The target was a peroxiredoxin from Gemmatimonadota.

Target sequence: MTASVAPSAIPAVGSAAPDFTLASTSGEKVTLSALRGRPVLLAFFPLAFTSTCTAELCAFSDDFDVFGERGVHVLPISVDAVPSLKAFKEHYAMKVELLSDFKREASRAYGVLHEERYHSLRAYFLVDAEGVVRWTHVETVPGQHRSNEEILAEVAKLG

Starting minibinder sequence: QSFLEEFAPYFPPYVKEIGLEKWEKILREDLKQFFEEIPGIENYSEKEKRKLAKEYAKRQYKLNQ

Folding the sequences together gives this model.
């Protein structure tokens, strides 16, 4: 496939989720393939310290225990450097760890890199315990994000 | 020229929320990560590194517009 259209690069439901290794706010690197055995929610977001991203990630933090009870790793990802993400997490007292896609490698692999602004689109990928993409959503309206209720409904479909 | 004076054109909107002192600390730490990604950075002069730091700050500013 030689087309340059971004939607054709987004992993399809039923396909293997592209692997990555990213630095995190915990000080440890996270490799997606090392998380087999539990579902993973990849939540790409544009930039730390912006209003929609703050609301979204604070919501993930508020429901941290709910996602944990469902066995889901919640992994918010942006292109911000690790120190910026640590400051973001600390400023809002977030319970979730944040992943730094500083090189844009994961955003490119998932087809969610904004070509002009060079940050990640707001997008969600639910990856099952075997590493298969089971649900995707890419926001096309500025300021919109998925509610935790919608995301948890998709998690419930995994069984 | 002070760090804050040199980088004042590139202050992101959230500086109003977190303050200049905290922002400067974050930027200095981010720059360490940025420089780690540049091949041959140890061979750059201090003037060249200052120019790269300004380019990084300009990029972050544009992202936040």
């Amino acid at each position: 496939m030689t087309a340059s259209v971004a939607p054709s690069a987004i992993p399809a439901v039923g396909s293997a989720a592209p692997d990555f290794t990213l630095a995190s706010t915990s000080g440890e690197k996270v490799t997606l393939s090392a998380l087999r055995g539990r579902p993973v929610l990849l939540a790409f977001f544009p930039l730390a310290f912006t209003s929609t991203c703050t609301a979204e990630l604070c919501a993930f933090s508020d429901d941290f225990d709910v996602f944990g009870e469902r066995g889901v790793h919640v992994l918010p990802i942006s292109v911000d450097a690790v120190p910026s993400l640590k400051a973001f997490k600390e400023h809002y007292a977030m319970k979730v760890e944040l992943l730094s896609d500083f090189k844009r490698e994961a955003s490119r692999a998932y087809g969610v890199l904004h070509e002009e602004r060079y940050h990640s689109l707001r997008a969600y990928f639910l990856v099952d315990a075997e590493g298969v993409v089971r649900w995707t959503h890419v926001e096309t309206v500025p300021g919109q994000h998925r509610s935790n209720e919608e995301i948890l409904a998709e998690v419930a479909k995994l069984g | 020229q002070s760090f804050l004076e040199e980088f004042a054109p590139y202050f992101p909107p959230y500086v109003k929320e977190i303050g200049l002192e905290k922002w400067e600390k974050i930027l200095r730490e981010d720059l360490k990560q940025f420089f780690e990604e540049i091949p041959g950075i140890e061979n750059y002069s201090e003037k060249e590194k200052r120019k790269l730091a300004k380019e990084y700050a300009k990029r972050q500013y544009k992202l936040n517009q």

Every structure and binding outcome described here was computationally predicted, not measured.

Trial 1 made the binder changes E17H, E37A and L63V. Glu17 had hydrogen-bonded to target His91 and Tyr92, Glu37 had rested against target Phe102 and Lys103, and Leu63 against target Leu47 and His119. In silico, the variant's affinity was on par with that of the starting design, which remained the working design. His17 only grazed His91, Ala37 only grazed Phe102, and Val63 kept Leu47, while binder Arg59 gained contact with target Tyr118. The lost contacts were probably dispensable or offset by this gain.

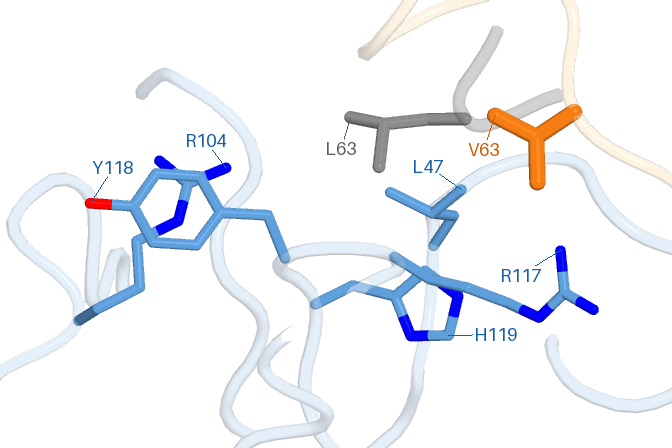
Binder change L63V near target Leu47, Arg117 and His119, with the old side chain in gray, the new one in orange and target residues in blue. Each close-up shows one of several predicted models, with close polar atoms joined by dashes; the discussion ignores those that don't recur across predictions.

Trial 2 combined I18R, E37D and L63F. Ile18, in binder helix 2, had lain against target Phe49 and His91, and Glu37 and Leu63 had their starting contacts. The variant was classified by prediction as strongly affinity-reducing and was dropped. The binder shifted, Arg18 and Asp37 hardly reached the target, and Phe63 made no lasting contact. Replacing a hydrophobic group beside Phe49 with a charged one was a plausible cause, although it was not tested alone.

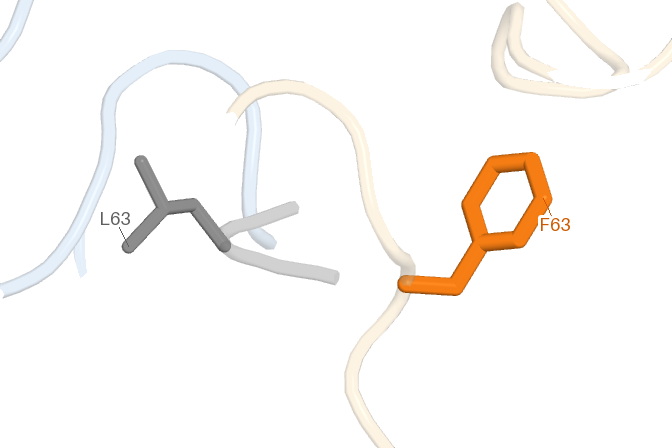
Binder change L63F, with the old binder laid onto the new pose and no target residue near enough to draw.

Trial 3 introduced I26P, D30Y and L63I, the last at the Leu47 and His119 contact. In binder helix 3, Ile26 had touched target Ser84 and Ala87, while Asp30 had touched target Ala81 and hydrogen-bonded to the backbone and side chain of Ser84. Judged against the working design, the changes conferred greatly diminished predicted binding. The binder moved, leaving Pro26 on Ala87, Tyr30 against Ala81 and Phe102 without the hydrogen bonds, and Ile63 off the target. Both the lost bonds and a helix-distorting proline may have contributed.

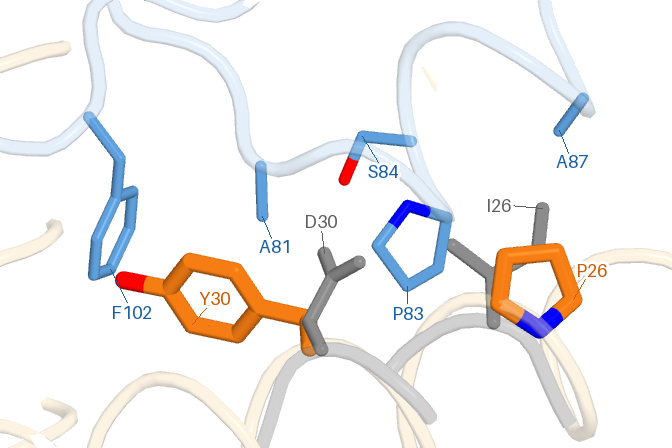
Binder changes D30Y and I26P with target Ala81, Pro83, Ser84, Ala87 and Phe102.

Trial 4 tested D30Y alone, again replacing the binder's hydrogen-bonding partner for target Ser84. The variant was expected to bind far less avidly than the working design, and it could not be placed reliably on the target. Ser84 lies near the start of a target helix, where exposed backbone NH groups suit a small carboxylate. A bulky tyrosine presumably could not fill that role.

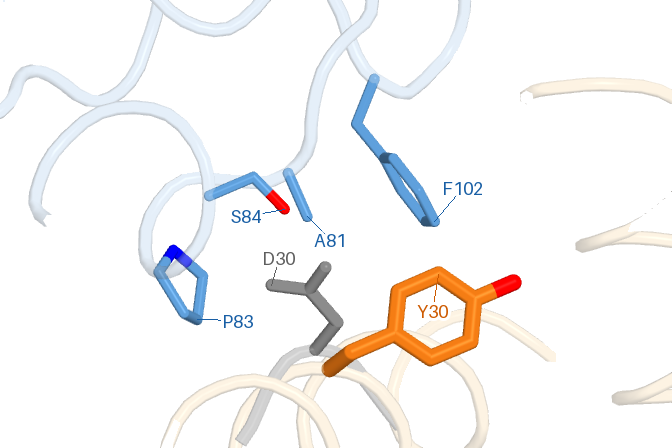
Binder change D30Y with target Ala81, Pro83, Ser84 and Phe102.

Trial 5 made the single change Y14W in binder helix 2, where Tyr14 had leaned on target Phe49. In comparison to the working design, the variant showed a gain in predicted affinity, and it became the new working design. Trp14 kept the same partner, and its larger ring system probably covered this hydrophobic loop residue more fully. Elsewhere, binder Gln60 gained a hydrogen bond to target Asp80, while Glu37 lost touch with Lys103 and Leu63 with Leu47.

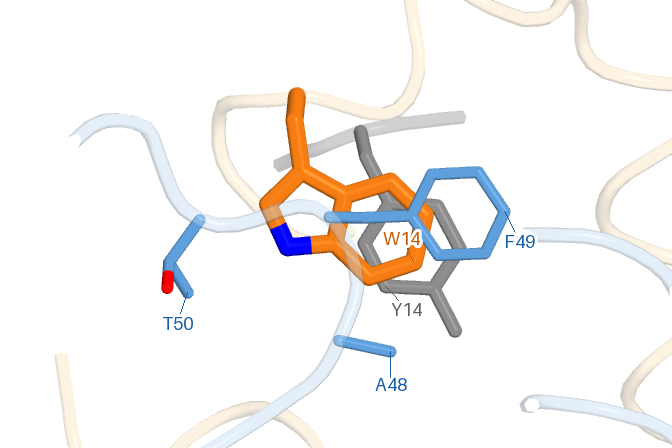
Binder change Y14W with target Ala48, Phe49 and Thr50.

Trial 6 combined I26M, F34W and R59Y. Binder Ile26 now touched target Phe49 as well as Ser84 and Ala87, Phe34 lay against target Phe102, and Arg59 in helix 4 sat near the like charge of target Arg104. In silico, affinity declined relative to the working design, and the changes were discarded. Met26 and Trp34 kept their predecessors' partners, and Tyr59 hydrogen-bonded to Arg104. However, binder Gln33 lost Phe102 and Gln60 lost its bond to Asp80, so the bulkier rings may have disturbed their neighbors.

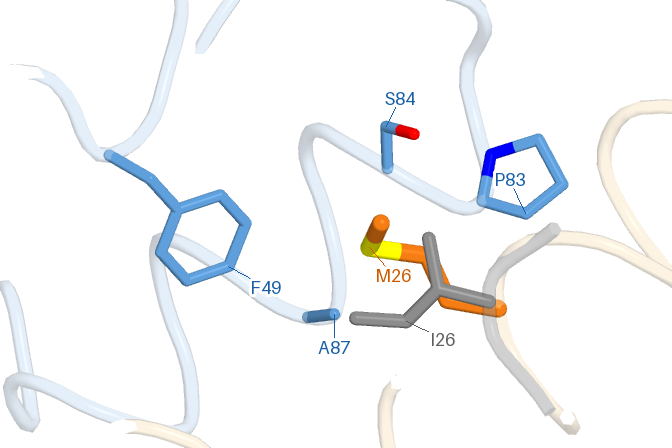
Binder change I26M with target Phe49, Pro83, Ser84 and Ala87.

Trial 7 made D30L, F34D and N64H. Binder Asp30 had bonded to Ser84 and Phe34 had met Phe102, while Asn64, near the C-terminus, had touched target Leu47 and hydrogen-bonded to His119. The prediction classed this variant as strongly affinity-reducing, and no dependable binding arrangement emerged. Leucine cannot hydrogen-bond through its side chain, and aspartate is a poor partner for an aromatic face, so either mismatch could have been responsible.

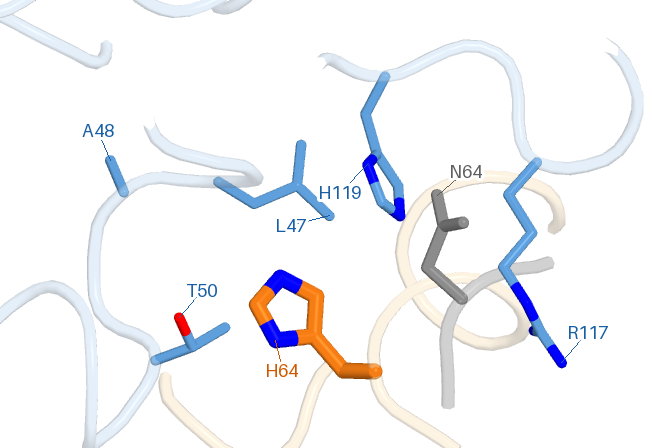
Binder change N64H, with the variant laid onto the earlier design's pose beside target Leu47, Ala48, Thr50, Arg117 and His119.

Trial 8 paired E29Q with D30E, at the binder residues that had met target Pro83 and Ser84, respectively. Judged against the working design, the pair conferred much weaker predicted binding. Gln29 stayed on Pro83 and Glu30 retained the Ser84 hydrogen bonds, but Ile26 left Ser84, and binder Gln33 lost its contact with Ala81 and its bond to the backbone of target Val82. The longer glutamate may have reached Ser84 only by displacing helix 3, though E29Q could also have contributed.

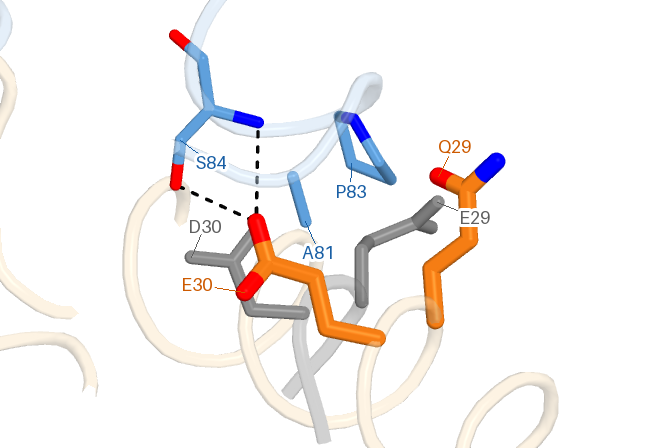
Binder changes D30E and E29Q with target Ala81, Pro83 and Ser84.

Trial 9 tested I26V alone, shortening the binder side chain that had spanned target Phe49, Ser84 and Ala87. This binder was expected to bind less avidly than the working design and was set aside. Val26 reached only Ser84, and binder Glu17 lost its hydrogen bond to His91. In this background, the smaller residue probably left Phe49 and Ala87 less well covered.

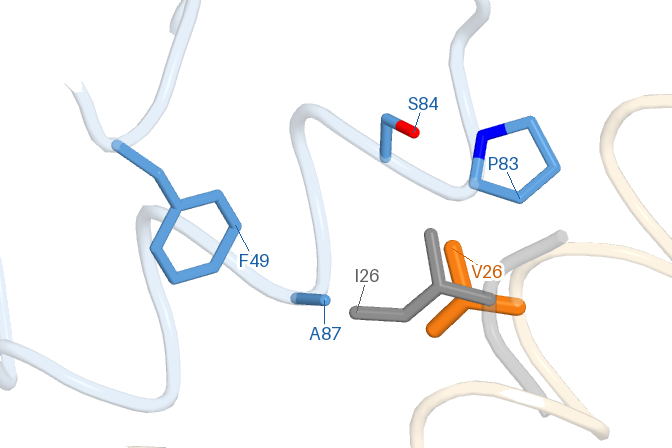
Binder change I26V with target Phe49, Pro83, Ser84 and Ala87.

Trial 10 combined E29R and D30L, replacing the binder's acidic pair facing target Pro83 and Ser84. In comparison to the working design, the variant showed a large loss of predicted affinity. Its position on the target was too uncertain for contacts to be assigned. As in trial 7, leucine could not supply the Ser84 bonds, although the charge reversal at position 29 may have added to the loss.

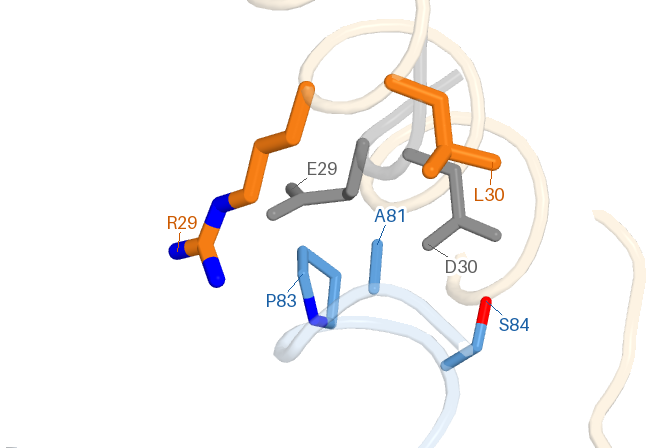
Binder changes D30L and E29R with target Ala81, Pro83 and Ser84.

Trial 11 made I26L and D30T, at binder positions that had both touched target Ser84, with Ile26 also reaching Phe49 and Ala87. In silico, affinity fell far below that of the working design. Leu26 exchanged Phe49 for Pro83, and Thr30 touched only Ala81. The bonds from Glu17 to His91 and from Gln60 to Asp80 also disappeared. Threonine, though polar, was probably too short to substitute for aspartate at Ser84.

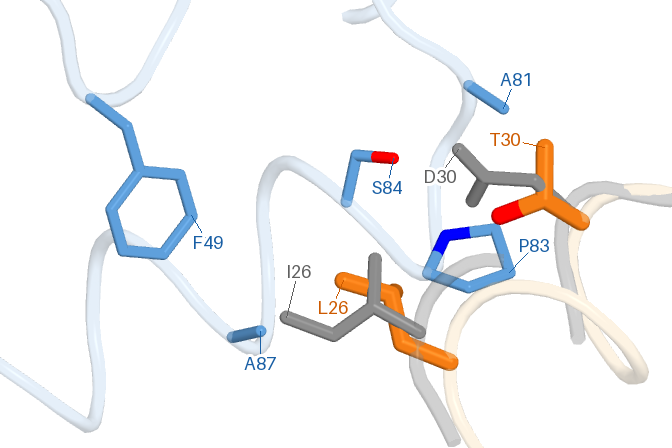
Binder changes I26L and D30T with target Phe49, Ala81, Pro83, Ser84 and Ala87.

Trial 12 made F35L at a binder helix 3 position that had no persistent contact with the target. The change was classified as affinity-neutral in the prediction and was not carried forward. Leu35 likewise stayed clear of the target, and Gln33 lost contact with Phe102 at no evident cost. Exchanging hydrophobic residues away from the interface apparently mattered little here.

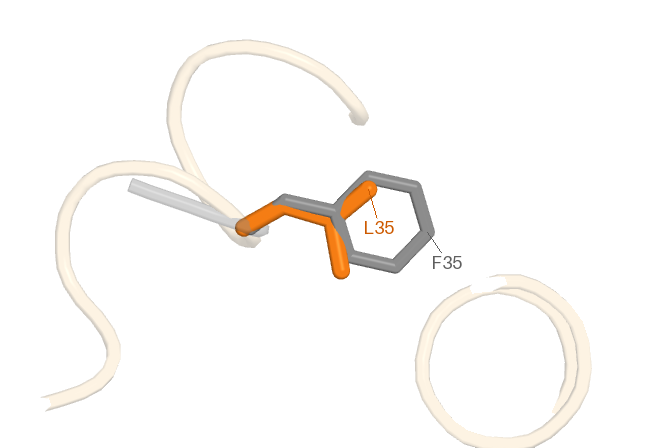
Binder change F35L, with no target residue near enough to draw.

Trial 13 combined E17Y, E29D and Q60D. Binder Glu17 had hydrogen-bonded to target His91, Glu29 had touched Pro83, and Gln60 had hydrogen-bonded to Asp80. Judged against the working design, the set conferred sharply diminished modelled binding. Tyr17 only brushed His91, Asp29 stayed on Pro83, and Asp60 formed a salt bridge with target Arg104. That bridge may not have repaid the lost hydrogen bonds and an acid placed near Asp80, but the contacts did not fully explain so large a decline.

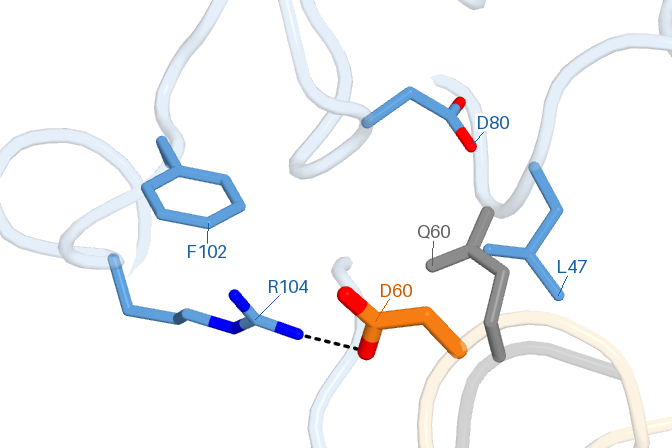
Binder change Q60D with target Leu47, Asp80, Phe102 and Arg104.

Trial 14 introduced E17I, D30N and R59D. Binder Glu17 had bonded to target His91, Asp30 had bonded to Ser84, and Arg59 had lain near Arg104. The variant was expected to bind less avidly than the working design and was not kept. Ile17 contacted Phe49 and His91, Asn30 preserved the Ser84 bonds, Asp59 made no sustained contact, and Gln60 lost its bond to Asp80. The decline was milder than in the other position 30 variants, perhaps because asparagine keeps aspartate's shape while lacking its charge.

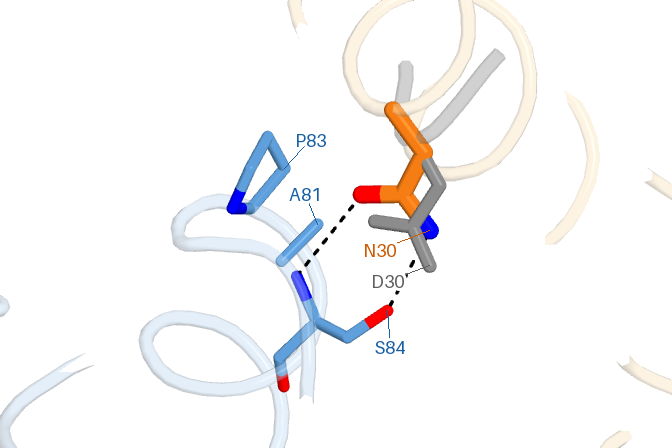
Binder change D30N with target Ala81, Pro83 and Ser84.

Trial 15 made E17L, E37L and N64Y. Binder Glu17 had bonded to target His91, Glu37 had touched Phe102, and Asn64 had met Leu47 and bonded to His119. In comparison to the working design, the variant showed a gain in computed affinity, and all three changes were adopted. Leu17 contacted Phe49 and His91, and Leu37 lay against Phe102 and Lys103. Tyr64 rested on target Leu47 and Thr50 and hydrogen-bonded to the Ala48 backbone. Greater burial of nonpolar surface was the likely benefit, though no change could be credited individually.

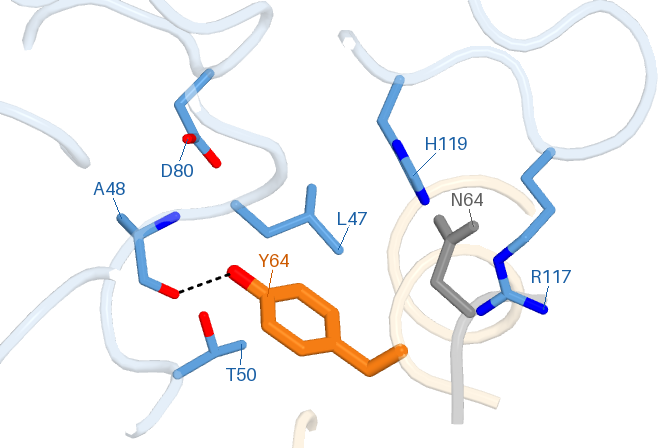
Binder change N64Y with target Leu47, Ala48, Thr50, Asp80, Arg117 and His119.

Trial 16 paired F11A with I26V. Phe11, in a binder loop, had no regular target contact, and Ile26 by then touched target Pro83, Ser84 and Ala87. In silico, affinity improved over the working design, and both changes were kept. Ala11 remained off the target, and Val26 retained Pro83 and Ser84, so the contacts did not explain the gain. Unlike in trial 9, Ile26 had no Phe49 contact to lose and Leu17 covered that ring, which may have made valine tolerable. An indirect effect of F11A was also possible.

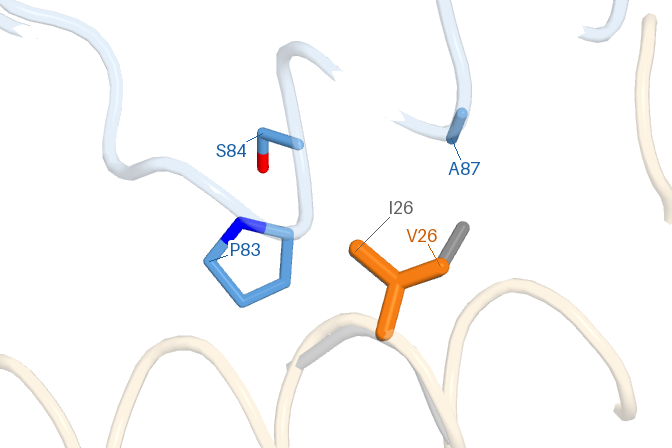
Binder change I26V with target Pro83, Ser84 and Ala87.

The trial 16 variant was the best design overall, carrying F11A, Y14W, E17L, I26V, E37L and N64Y. It had a confidently modelled interface and was predicted to bind far better than the starting design.

Final sequence: QSFLEEFAPYAPPWVKLIGLEKWEKVLREDLKQFFELIPGIENYSEKEKRKLAKEYAKRQYKLYQ

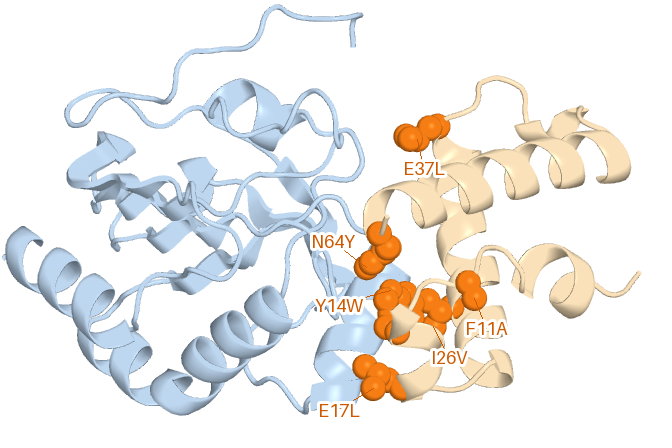
The final complex, with the target in pale blue, the binder in pale orange and side chains that differ from the start as orange spheres.

Overall, the predictions favored a hydrogen-bonding anchor flanked by hydrophobic contacts. The anchor was binder Asp30 on target Ser84, accompanied by Gln33 on the Val82 backbone and Glu29 on Pro83. Every variant that replaced Asp30 lost predicted affinity, although only tyrosine was tested alone. Target Phe49 was best served by nonpolar binder residues, namely Trp14, Leu17 and Ile18, with Trp14 the only gain traced to a single change. Target Phe102 was covered by binder Phe34, Leu37 and Tyr56, and target Leu47 by Leu63 and Tyr64, whose hydrogen bond to the Ala48 backbone added a polar contact. Position 26 suited isoleucine or valine, depending on the rest of the design.

The predictions argued most clearly against replacing Asp30. On the weaker evidence of combined changes, they also disfavored proline at binder position 26 and charged residues at positions 18 and 34. Variants that replaced binder Arg59 or Gln60 to suit target Arg104 brought no predicted benefit.